# Reading swaps in a minibinder for a TerB family protein

The target is a TerB family tellurite resistance protein from Robertkochia, possibly a single domain of it.

Target sequence: MKNKEEKLSLLSDLIYLVRSDHDVNEREYLFIQAVARNMKVDDDDLNRLFSDERPPYVAPETEPERILQFQRLLLLMNIDRRIHPKERLALKDCTLKMGLNPIAVDQVLSVMNNYPDRVVPPKVMIDIFKVYYN

Starting minibinder: MSKKELEKELKRKKKILKRMIKDPEISDYEIGKIFLEITELMIEIYGGDPDEFFEKYYDFDFSDFEEN

Backbone model:
Amino acid sequence: MKNKEEKLSLLSDLIYLVRSDHDVNEREYLFIQAVARNMKVDDDDLNRLFSDERPPYVAPETEPERILQFQRLLLLMNIDRRIHPKERLALKDCTLKMGLNPIAVDQVLSVMNNYPDRVVPPKVMIDIFKVYYN
Amino acid sequence: MSKKELEKELKRKKKILKRMIKDPEISDYEIGKIFLEITELMIEIYGGDPDEFFEKYYDFDFSDFEEN
């Protein structure tokens, strides 16, 4: 697992995504809290991120970690099964900051509604991004 | 944790996911949460070799538990 600043940056982007459209609802908060706990970020640090204190941005260092964060963002955006235009824009912001190919990101977004549980299968994710590897 | 211990935990979480997918009372939120935990474990086990990670991740699919 990565250093604390990287963990806080990942959580900060999840918070940024959900706040782009409206106040954070209970399901969104519980999802972000579950991610934080799994990363071993304590509740006090998470509460500070919700309040105001955010570290300088630190992107995930590896492509697997960037893909994991993208899956987190996708699940969070789709938690209520509704399309939120401002959240879609915020998600694209986050993925650009991580260095993910924006055309690949758009392709994932175009197909994600085809999956009943809204989880984009690993095979589909890899096939889309593989086209853009250099 | 040792790689062997992590692989045992990965198998355990995959079994849990398999049961959750078949249970109509389990929400997409809970399925997504354990899916992310499995992905994170796979990065911990295989992430030191990105080619190995992508091979293992490519072979892991929800459909392995539903059809074939």
């Amino acid at each position: 697992m990565k250093n604390k600043e990287e963990k806080l940056s990942l959580l900060s982007d999840l918070i940024y995504l959900v706040r782009s459209d409206h106040d954070v609802n209970e399901r969104e908060y519980l999802f972000i809290q579950a991610v934080a706990r799994n990363m071993k970020v304590d509740d006090d640090d998470l509460n500070r991120l919700f309040s105001d204190e955010r570290p300088p941005y630190v992107a995930p260092e590896t492509e697997p970690e960037r893909i994991l964060q993208f899956q987190r963002l996708l699940l969070l955006m789709n938690i209520d099964r509704r399309i939120h235009p401002k959240e879609r824009l915020a998600l694209k912001d986050c993925t650009l900051k991580m260095g993910l190919n924006p055309i690949a990101v758009d392709q994932v977004l175009s197909v994600m509604n085809n999956y009943p549980d809204r989880v984009v299968p690993p095979k589909v994710m890899i096939d889309i991004f593989k086209v853009y590897y250099n | 944790m040792s790689k062997k211990e992590l692989e045992k935990e990965l198998k355990r979480k995959k079994k849990i996911l398999k049961r959750m997918i078949k249970d109509p009372e389990i929400s997409d939120y809970e399925i997504g949460k354990i899916f992310l935990e499995i992905t994170e474990l796979m990065i911990e086990i295989y992430g030191g070799d990105p080619d190995e990670f992508f091979e293992k991740y490519y072979d892991f699919d929800f459909s392995d538990f539903e059809e074939n």

Every structure and outcome here is a computed prediction, not a laboratory measurement.

## Y58L

What happens when Tyr58, in the binder's third helix, becomes leucine?

Result: A predicted gain, and this candidate becomes the running best. Tyr58 lies against the target's Lys123, Ile126 and Asp127, hydrogen bonding to the last. Leu58 gives up that bond but still packs against Ile126 and Asp127, and its backbone bonds to Lys123. Elsewhere, the binder's Thr39 replaces its Tyr57 as the hydrogen-bond partner of target Gln71. Leucine may sit more snugly against this target helix than the long ring does.

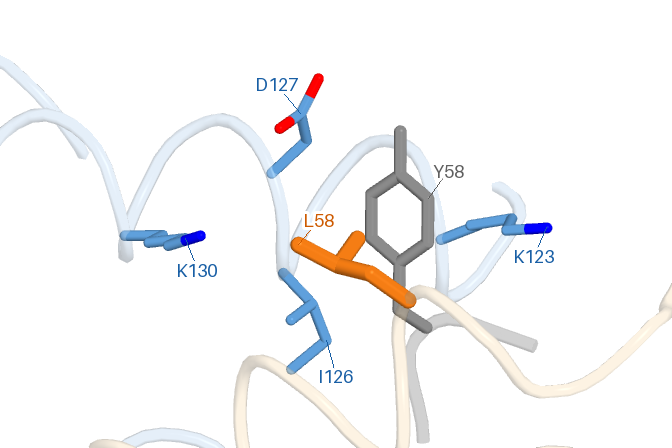
Y58L beside Lys123, Ile126, Asp127 and Lys130, with the old side chain gray, the new one orange and target residues blue. Here and below, any dashes link polar atoms that lie close in one sampled model; the text follows the consensus of the predictions, so the two can differ.

## Y29S

How does serine compare with Tyr29 in the binder's second helix?

Result: The swap brings a predicted loss and is dropped. The tyrosine ring covers a hydrophobic patch made of the target's Phe31, Leu75 and Ile79, whereas serine only grazes target Arg27. A small polar side chain probably leaves that greasy surface uncovered.

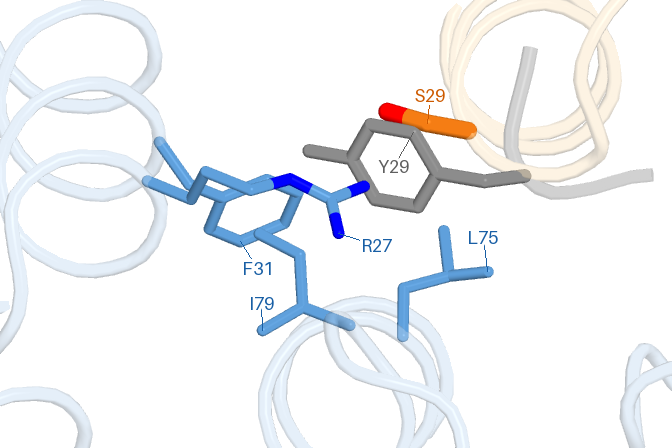
Y29S with target residues Arg27, Phe31, Leu75 and Ile79.

## G47L and L58F

What comes of putting leucine at the binder's loop residue Gly47 and phenylalanine at Leu58?

Result: The prediction is essentially unchanged, so the running best stays. Position 47 hardly meets the target with either residue. Phe58 leaves the target's Lys123, Ile126 and Asp127 for Phe129, Lys130 and Tyr133, farther along the chain. The ring seems to trade one patch for another, though the two swaps cannot be judged separately.

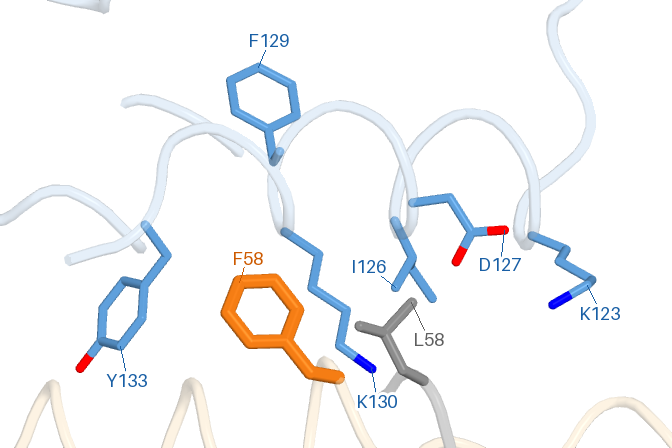
L58F with target residues Lys123, Ile126, Asp127, Phe129, Lys130 and Tyr133.

## Y29I

How does isoleucine fare in place of the binder's Tyr29?

Result: It makes no real predicted difference, and Tyr29 is kept. Ile29 loses the target's Phe31, but holds Leu75 and Ile79 and reaches Asp117. Set beside serine, this suggests that the position needs hydrophobic bulk more than an aromatic ring.

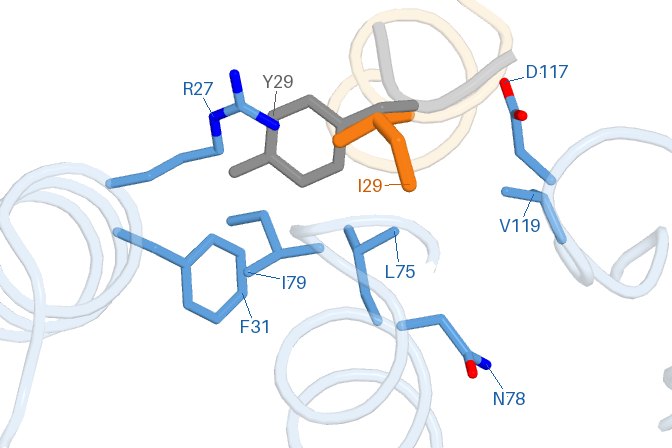
Y29I among target residues including Phe31, Leu75, Ile79 and Asp117.

## T39L

What if Thr39, in the binder's second helix, becomes leucine?

Result: A large predicted loss rules this candidate out. Thr39 rests against the target's Leu68 and Gln71 and hydrogen bonds to Gln71. Leucine, with no hydroxyl, retains only the Leu68 contact. The site probably suits a compact side chain with a polar group for the glutamine, and added hydrophobic bulk is no substitute.

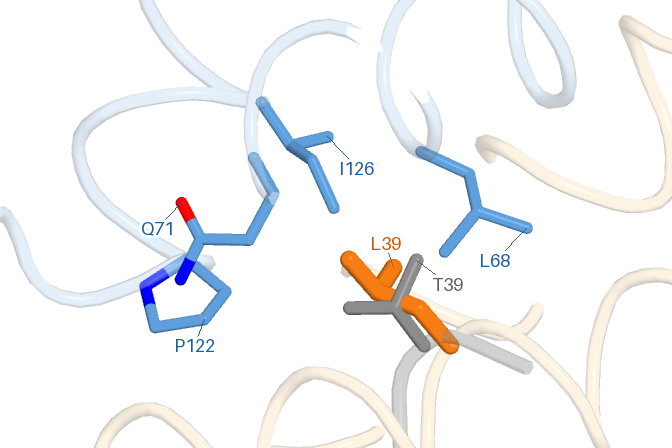
T39L with target residues Leu68, Gln71, Pro122 and Ile126.

## F54I

What does isoleucine do at Phe54, in the binder's third helix?

Result: The candidate is predicted to be about level with the running best, which stands. Phe54 spans the target's Glu63, Ile67, Ile126, Phe129, Lys130 and Tyr133, while Ile54 reaches only Glu63 and Tyr133. The salt bridge from binder Glu40 to target Arg72 also goes. New backbone hydrogen bonds from the binder's Asp28 and Tyr29 to target Asp117 may offset these losses.

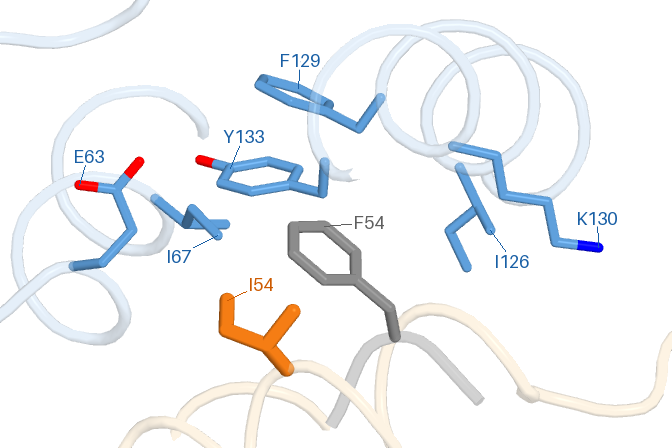
F54I with target residues Glu63, Ile67, Ile126, Phe129, Lys130 and Tyr133.

## T39P and D51E

How does the binder respond to proline at Thr39 together with glutamate at Asp51, in its third helix?

Result: The predicted loss is large, and neither swap is kept. No reliable bound arrangement emerges, so new contacts cannot be read. In the running best, Asp51 only brushes target Tyr133, whereas Thr39 bonds to target Gln71. Proline lacks the hydroxyl and tends to disrupt helices, making it the likelier cause, although it is not tested alone.

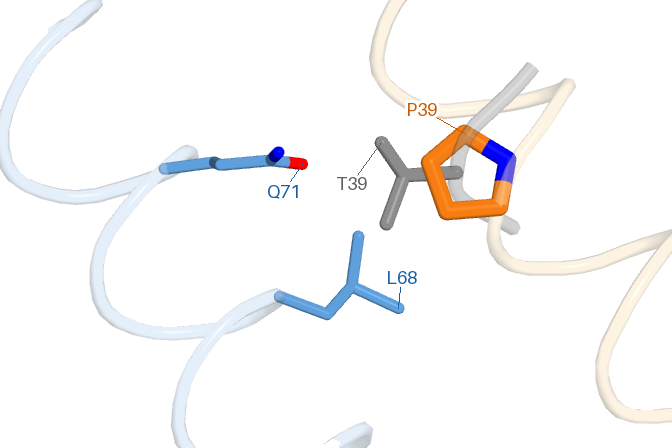
T39P with target residues Leu68 and Gln71.

## F53Y

What follows from adding a hydroxyl to Phe53, in the binder's third helix?

Result: A predicted loss follows, so phenylalanine stays. Both rings pack against the target's Pro64 and Ile126, and the contacts do not clearly explain the difference. Possibly the hydroxyl, which finds no hydrogen-bond partner on the target, is costly between nonpolar residues.

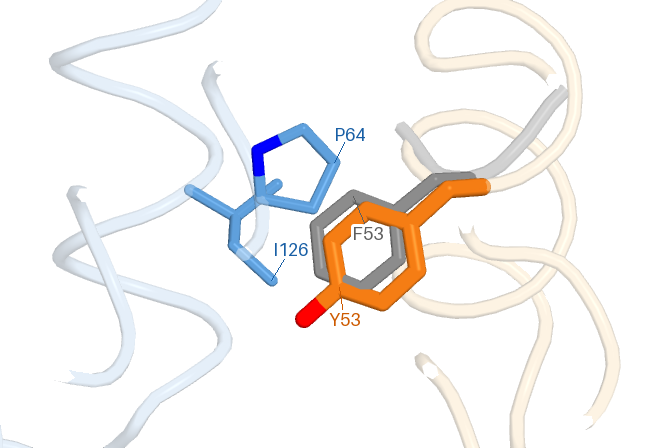
F53Y with target residues Pro64 and Ile126.

## Y29V and F35V

What happens when Tyr29 and Phe35, both in the binder's second helix, become valine?

Result: There is no appreciable predicted change, and the running best holds. Val29 keeps only Ile79 of the target's hydrophobic patch. Phe35 lies on the target's Val119 and Pro122, and Val35 retains only Pro122. New packing elsewhere may compensate: binder Lys33 meets target Phe31, and binder Phe65 meets target Pro121.

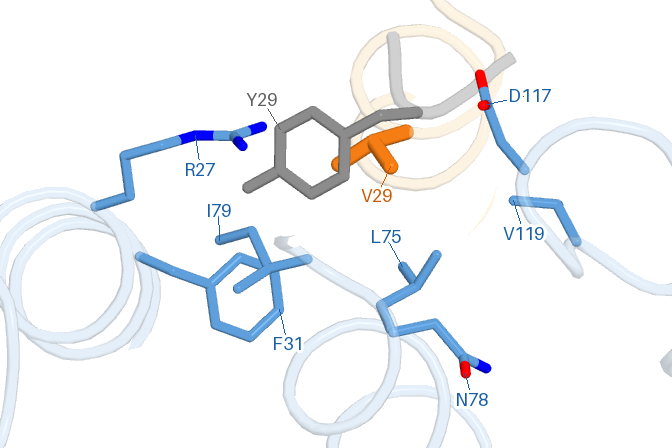
Y29V among target residues including Phe31, Leu75 and Ile79.

## L36H and I43R

How do histidine at Leu36 and arginine at Ile43 affect the binder's second helix?

Result: Together they cause a large predicted loss and are discarded. The model cannot place this binder with confidence. In the running best, Leu36 nestles against the target's Phe31, Gln71 and Arg72, and Ile43 against Pro64, Glu65 and Leu68. Polar or charged groups plausibly disturb this packing, but either swap, or both, could be responsible.

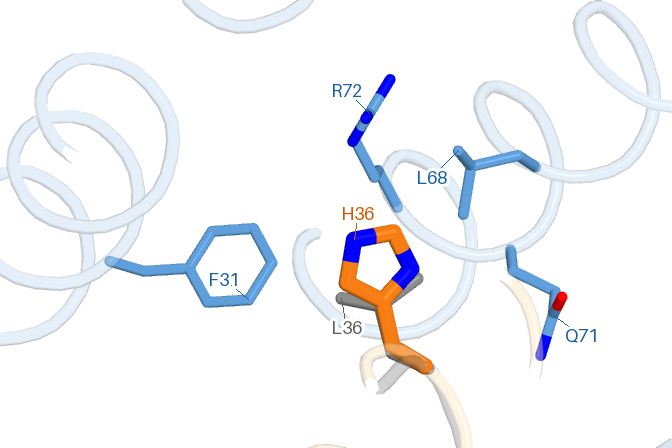
L36H, with the variant laid onto the earlier design's pose, beside target residues Phe31, Leu68, Gln71 and Arg72.

## F54V

Where does valine at the binder's Phe54 leave the design?

Result: It ends in a predicted loss, and Phe54 remains. Of the broad target surface under the ring, Val54 reaches only Tyr133. The bridge from binder Glu40 to target Arg72 disappears, but it does so with isoleucine too, so that cannot explain the difference between them. Valine may simply be too small here.

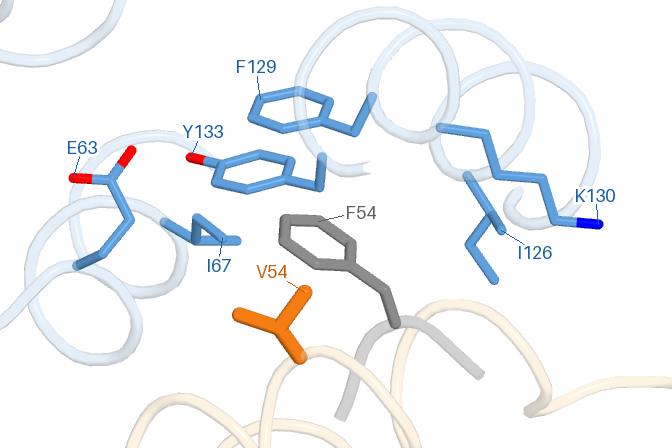
F54V with target residues Glu63, Ile67, Ile126, Phe129, Lys130 and Tyr133.

## F35Y and E40Q

What is the effect of tyrosine at Phe35 and glutamine at Glu40, both in the binder's second helix?

Result: The pair is neutral in the prediction and is not carried forward. Tyr35 keeps the target's Val119 and Pro122 and adds Pro121. Uncharged Gln40 gives up the salt bridge to target Arg72, yet still hydrogen bonds to Asn38 and packs against Leu68. Either the bridge is dispensable or the extra ring contact makes up for it.

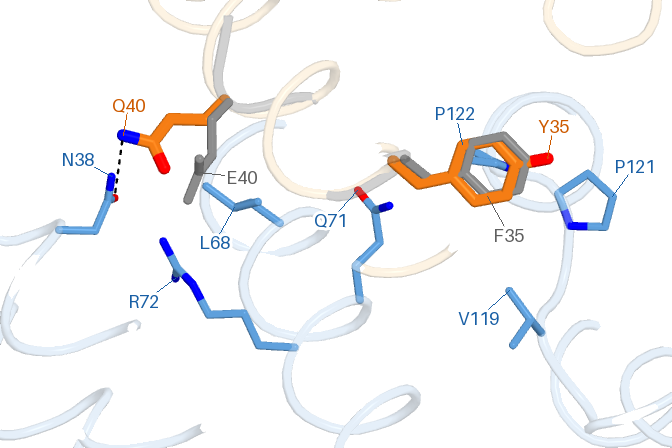
F35Y and E40Q among target residues including Asn38, Leu68, Arg72, Val119, Pro121 and Pro122.

## K33R and F35T

What if the binder's second helix carries arginine at Lys33 and threonine at Phe35?

Result: This candidate takes a large predicted loss and is set aside. Lys33 only skims target Leu75, and Arg33 does little more, skimming Ala34 as well. Thr35 keeps target Pro122 but loses Val119. Valine shows the same pattern in a neutral candidate, so contacts alone do not explain the drop. Threonine's polarity may suit this nonpolar stretch poorly, though arginine could contribute.

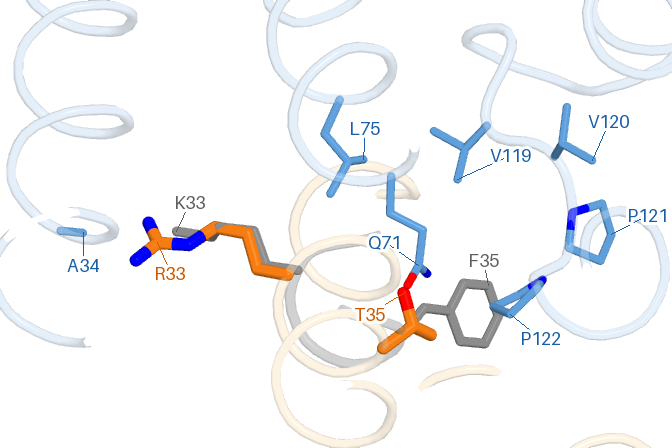
F35T and K33R among target residues including Ala34, Leu75, Val119 and Pro122.

## F54L and F62R

How does the binder fare with leucine at Phe54 and arginine at its loop residue Phe62?

Result: With a large predicted loss, both swaps are rejected. No dependable docking arrangement is found. The candidate removes the ring that spreads across the target's Ile67, Ile126 and their neighbours, and the one resting on target Lys123. Arginine could be repelled by that lysine, and leucine could fit poorly, but the pair does not separate these explanations.

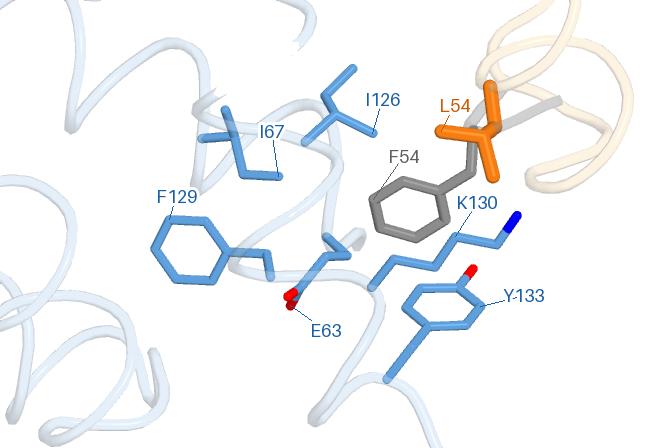
F54L with target residues Glu63, Ile67, Ile126, Phe129, Lys130 and Tyr133.

## F60R

What does arginine do at Phe60, in the binder's third helix?

Result: Little changes in the prediction, and the running best is retained. Phe60 engages the target only through a backbone hydrogen bond to Lys123, and Arg60 makes no lasting contact. The binder's Leu58, Ser63 and Glu66 pack against that lysine instead. The side chain at position 60 therefore seems to matter little to the interface.

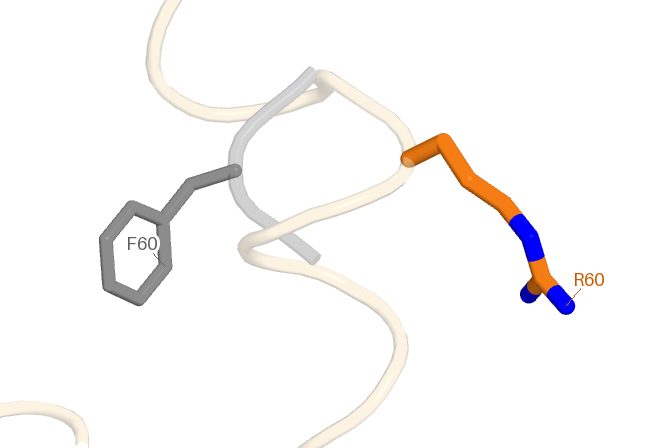
F60R, with the old binder laid onto the new pose and no target residue close enough to be drawn.

## Y29V and L58V

What comes of valine at both Tyr29 and Leu58 of the binder?

Result: The outcome is a large predicted loss, and neither valine is adopted. Val29 again holds only target Ile79. Val58 loses leucine's packing and backbone hydrogen bond, merely grazing the target's Lys123, Asp127 and Lys130. Since Y29V also appears in a neutral candidate, suspicion falls on the shortened side chain at 58, though neither swap is tested alone.

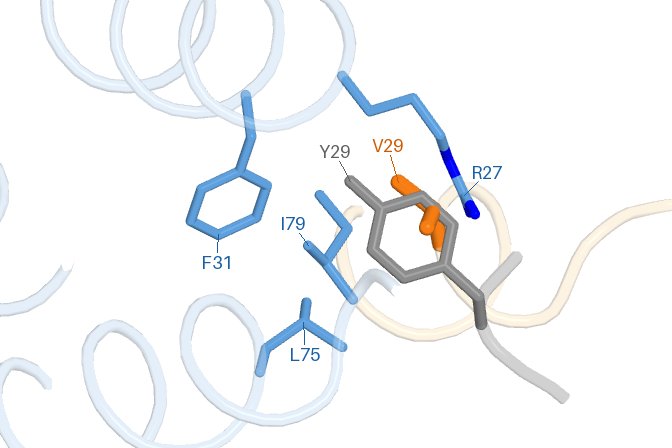
Y29V with target residues Arg27, Phe31, Leu75 and Ile79.

## F35E and L58D

How does the binder do with acidic residues, glutamate at Phe35 and aspartate at Leu58?

Result: A predicted loss leaves the running best in place. Glu35 keeps target Pro122 but loses Val119. Asp58 forms salt bridges with the target's Lys123 and Lys130, yet sits near the like-charged Asp127 and no longer packs against Ile126. Repulsion and lost nonpolar contact may outweigh the bridges, with each swap's share unknown.

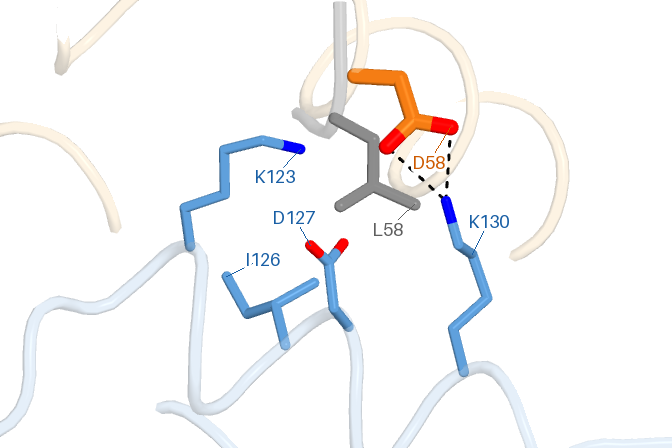
L58D with target residues Lys123, Ile126, Asp127 and Lys130.

## L58I

What happens when the binder's Leu58 becomes its isomer, isoleucine?

Result: Isoleucine gives a predicted loss, so leucine is kept. Ile58 packs only against target Lys130, giving up Ile126, Asp127 and the backbone bond to Lys123. The two residues are equal in size, so shape is the likely issue: isoleucine, like valine, branches next to the backbone.

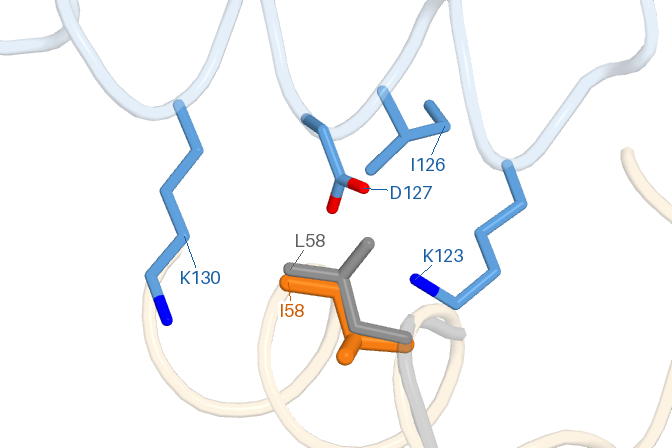
L58I with target residues Lys123, Ile126, Asp127 and Lys130.

## Y57I and F65Y

What is the effect of isoleucine at Tyr57, in the binder's third helix, with tyrosine at its loop residue Phe65?

Result: The pair earns a predicted gain and becomes the running best. Ile57 preserves tyrosine's packing against the target's Pro122 and Ile126. Phe65 has no persistent target contact, whereas Tyr65 lies against Pro116, Val119 and Pro121 and hydrogen bonds to the backbone of Pro116. The binder's Phe35 also gains a backbone bond to target Gln71. Anchoring the binder's tail is a plausible explanation, but neither swap can be credited alone.

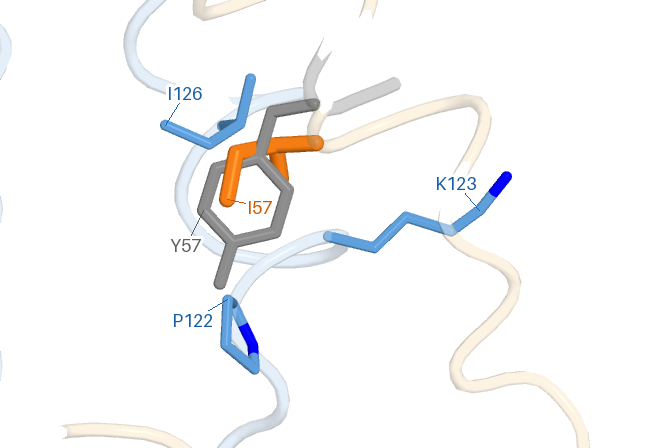
Y57I with target residues Pro122, Lys123 and Ile126.

## The overall best design

The best design carries Y58L, Y57I and F65Y. It shows a large predicted gain over the start, and its interface is modelled with confidence.

Final minibinder: MSKKELEKELKRKKKILKRMIKDPEISDYEIGKIFLEITELMIEIYGGDPDEFFEKILDFDFSDYEEN

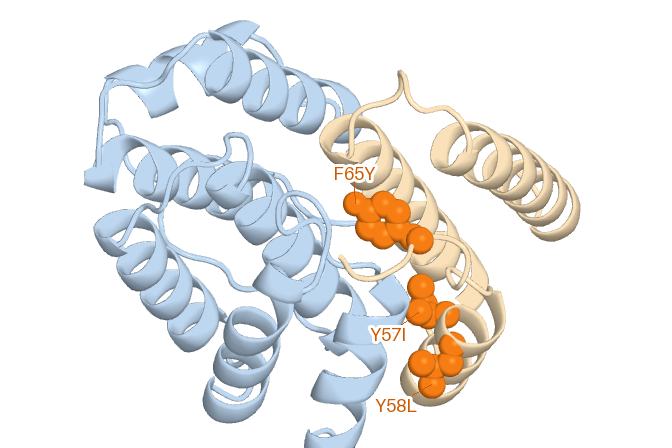
The whole final complex, with the target pale blue, the binder pale orange and the side chains that differ from the start as orange spheres.

## What this target wants from a binder

The predictions favor a largely hydrophobic face on the binder's second helix, with well-placed polar groups. Position 29 suits tyrosine or isoleucine against the target's Leu75 and Ile79. Position 35 suits a ring along the target's Val119 to Pro122, with valine tolerated in one pairing. Binder Leu36 and Ile43 supply nonpolar packing against the target's helices, and Thr39 offers a small hydroxyl-bearing side chain to target Gln71. Binder Glu40 bonds to target Asn38 and Arg72, though its charge may be optional.

On the third helix, the predictions favor nonpolar side chains around target Ile126: phenylalanine at 53, phenylalanine or isoleucine at 54, isoleucine in the best design at 57, and leucine at 58. In that design's tail, Phe62 rests on the target's Pro122 and Lys123, while Tyr65, Glu67 and Asn68 hydrogen bond to the target loop from Asn114 to Pro116.

Single swaps argue against serine at binder position 29, leucine at 39, tyrosine at 53, valine at 54 and isoleucine at 58. Paired swaps, less conclusively, warn against proline at 39, valine or aspartate at 58, threonine or glutamate at 35, histidine at 36, leucine at 54, and arginine at 43 or 62. Overall, the predictions favor side chains shaped to their patch of the target over added bulk or charge.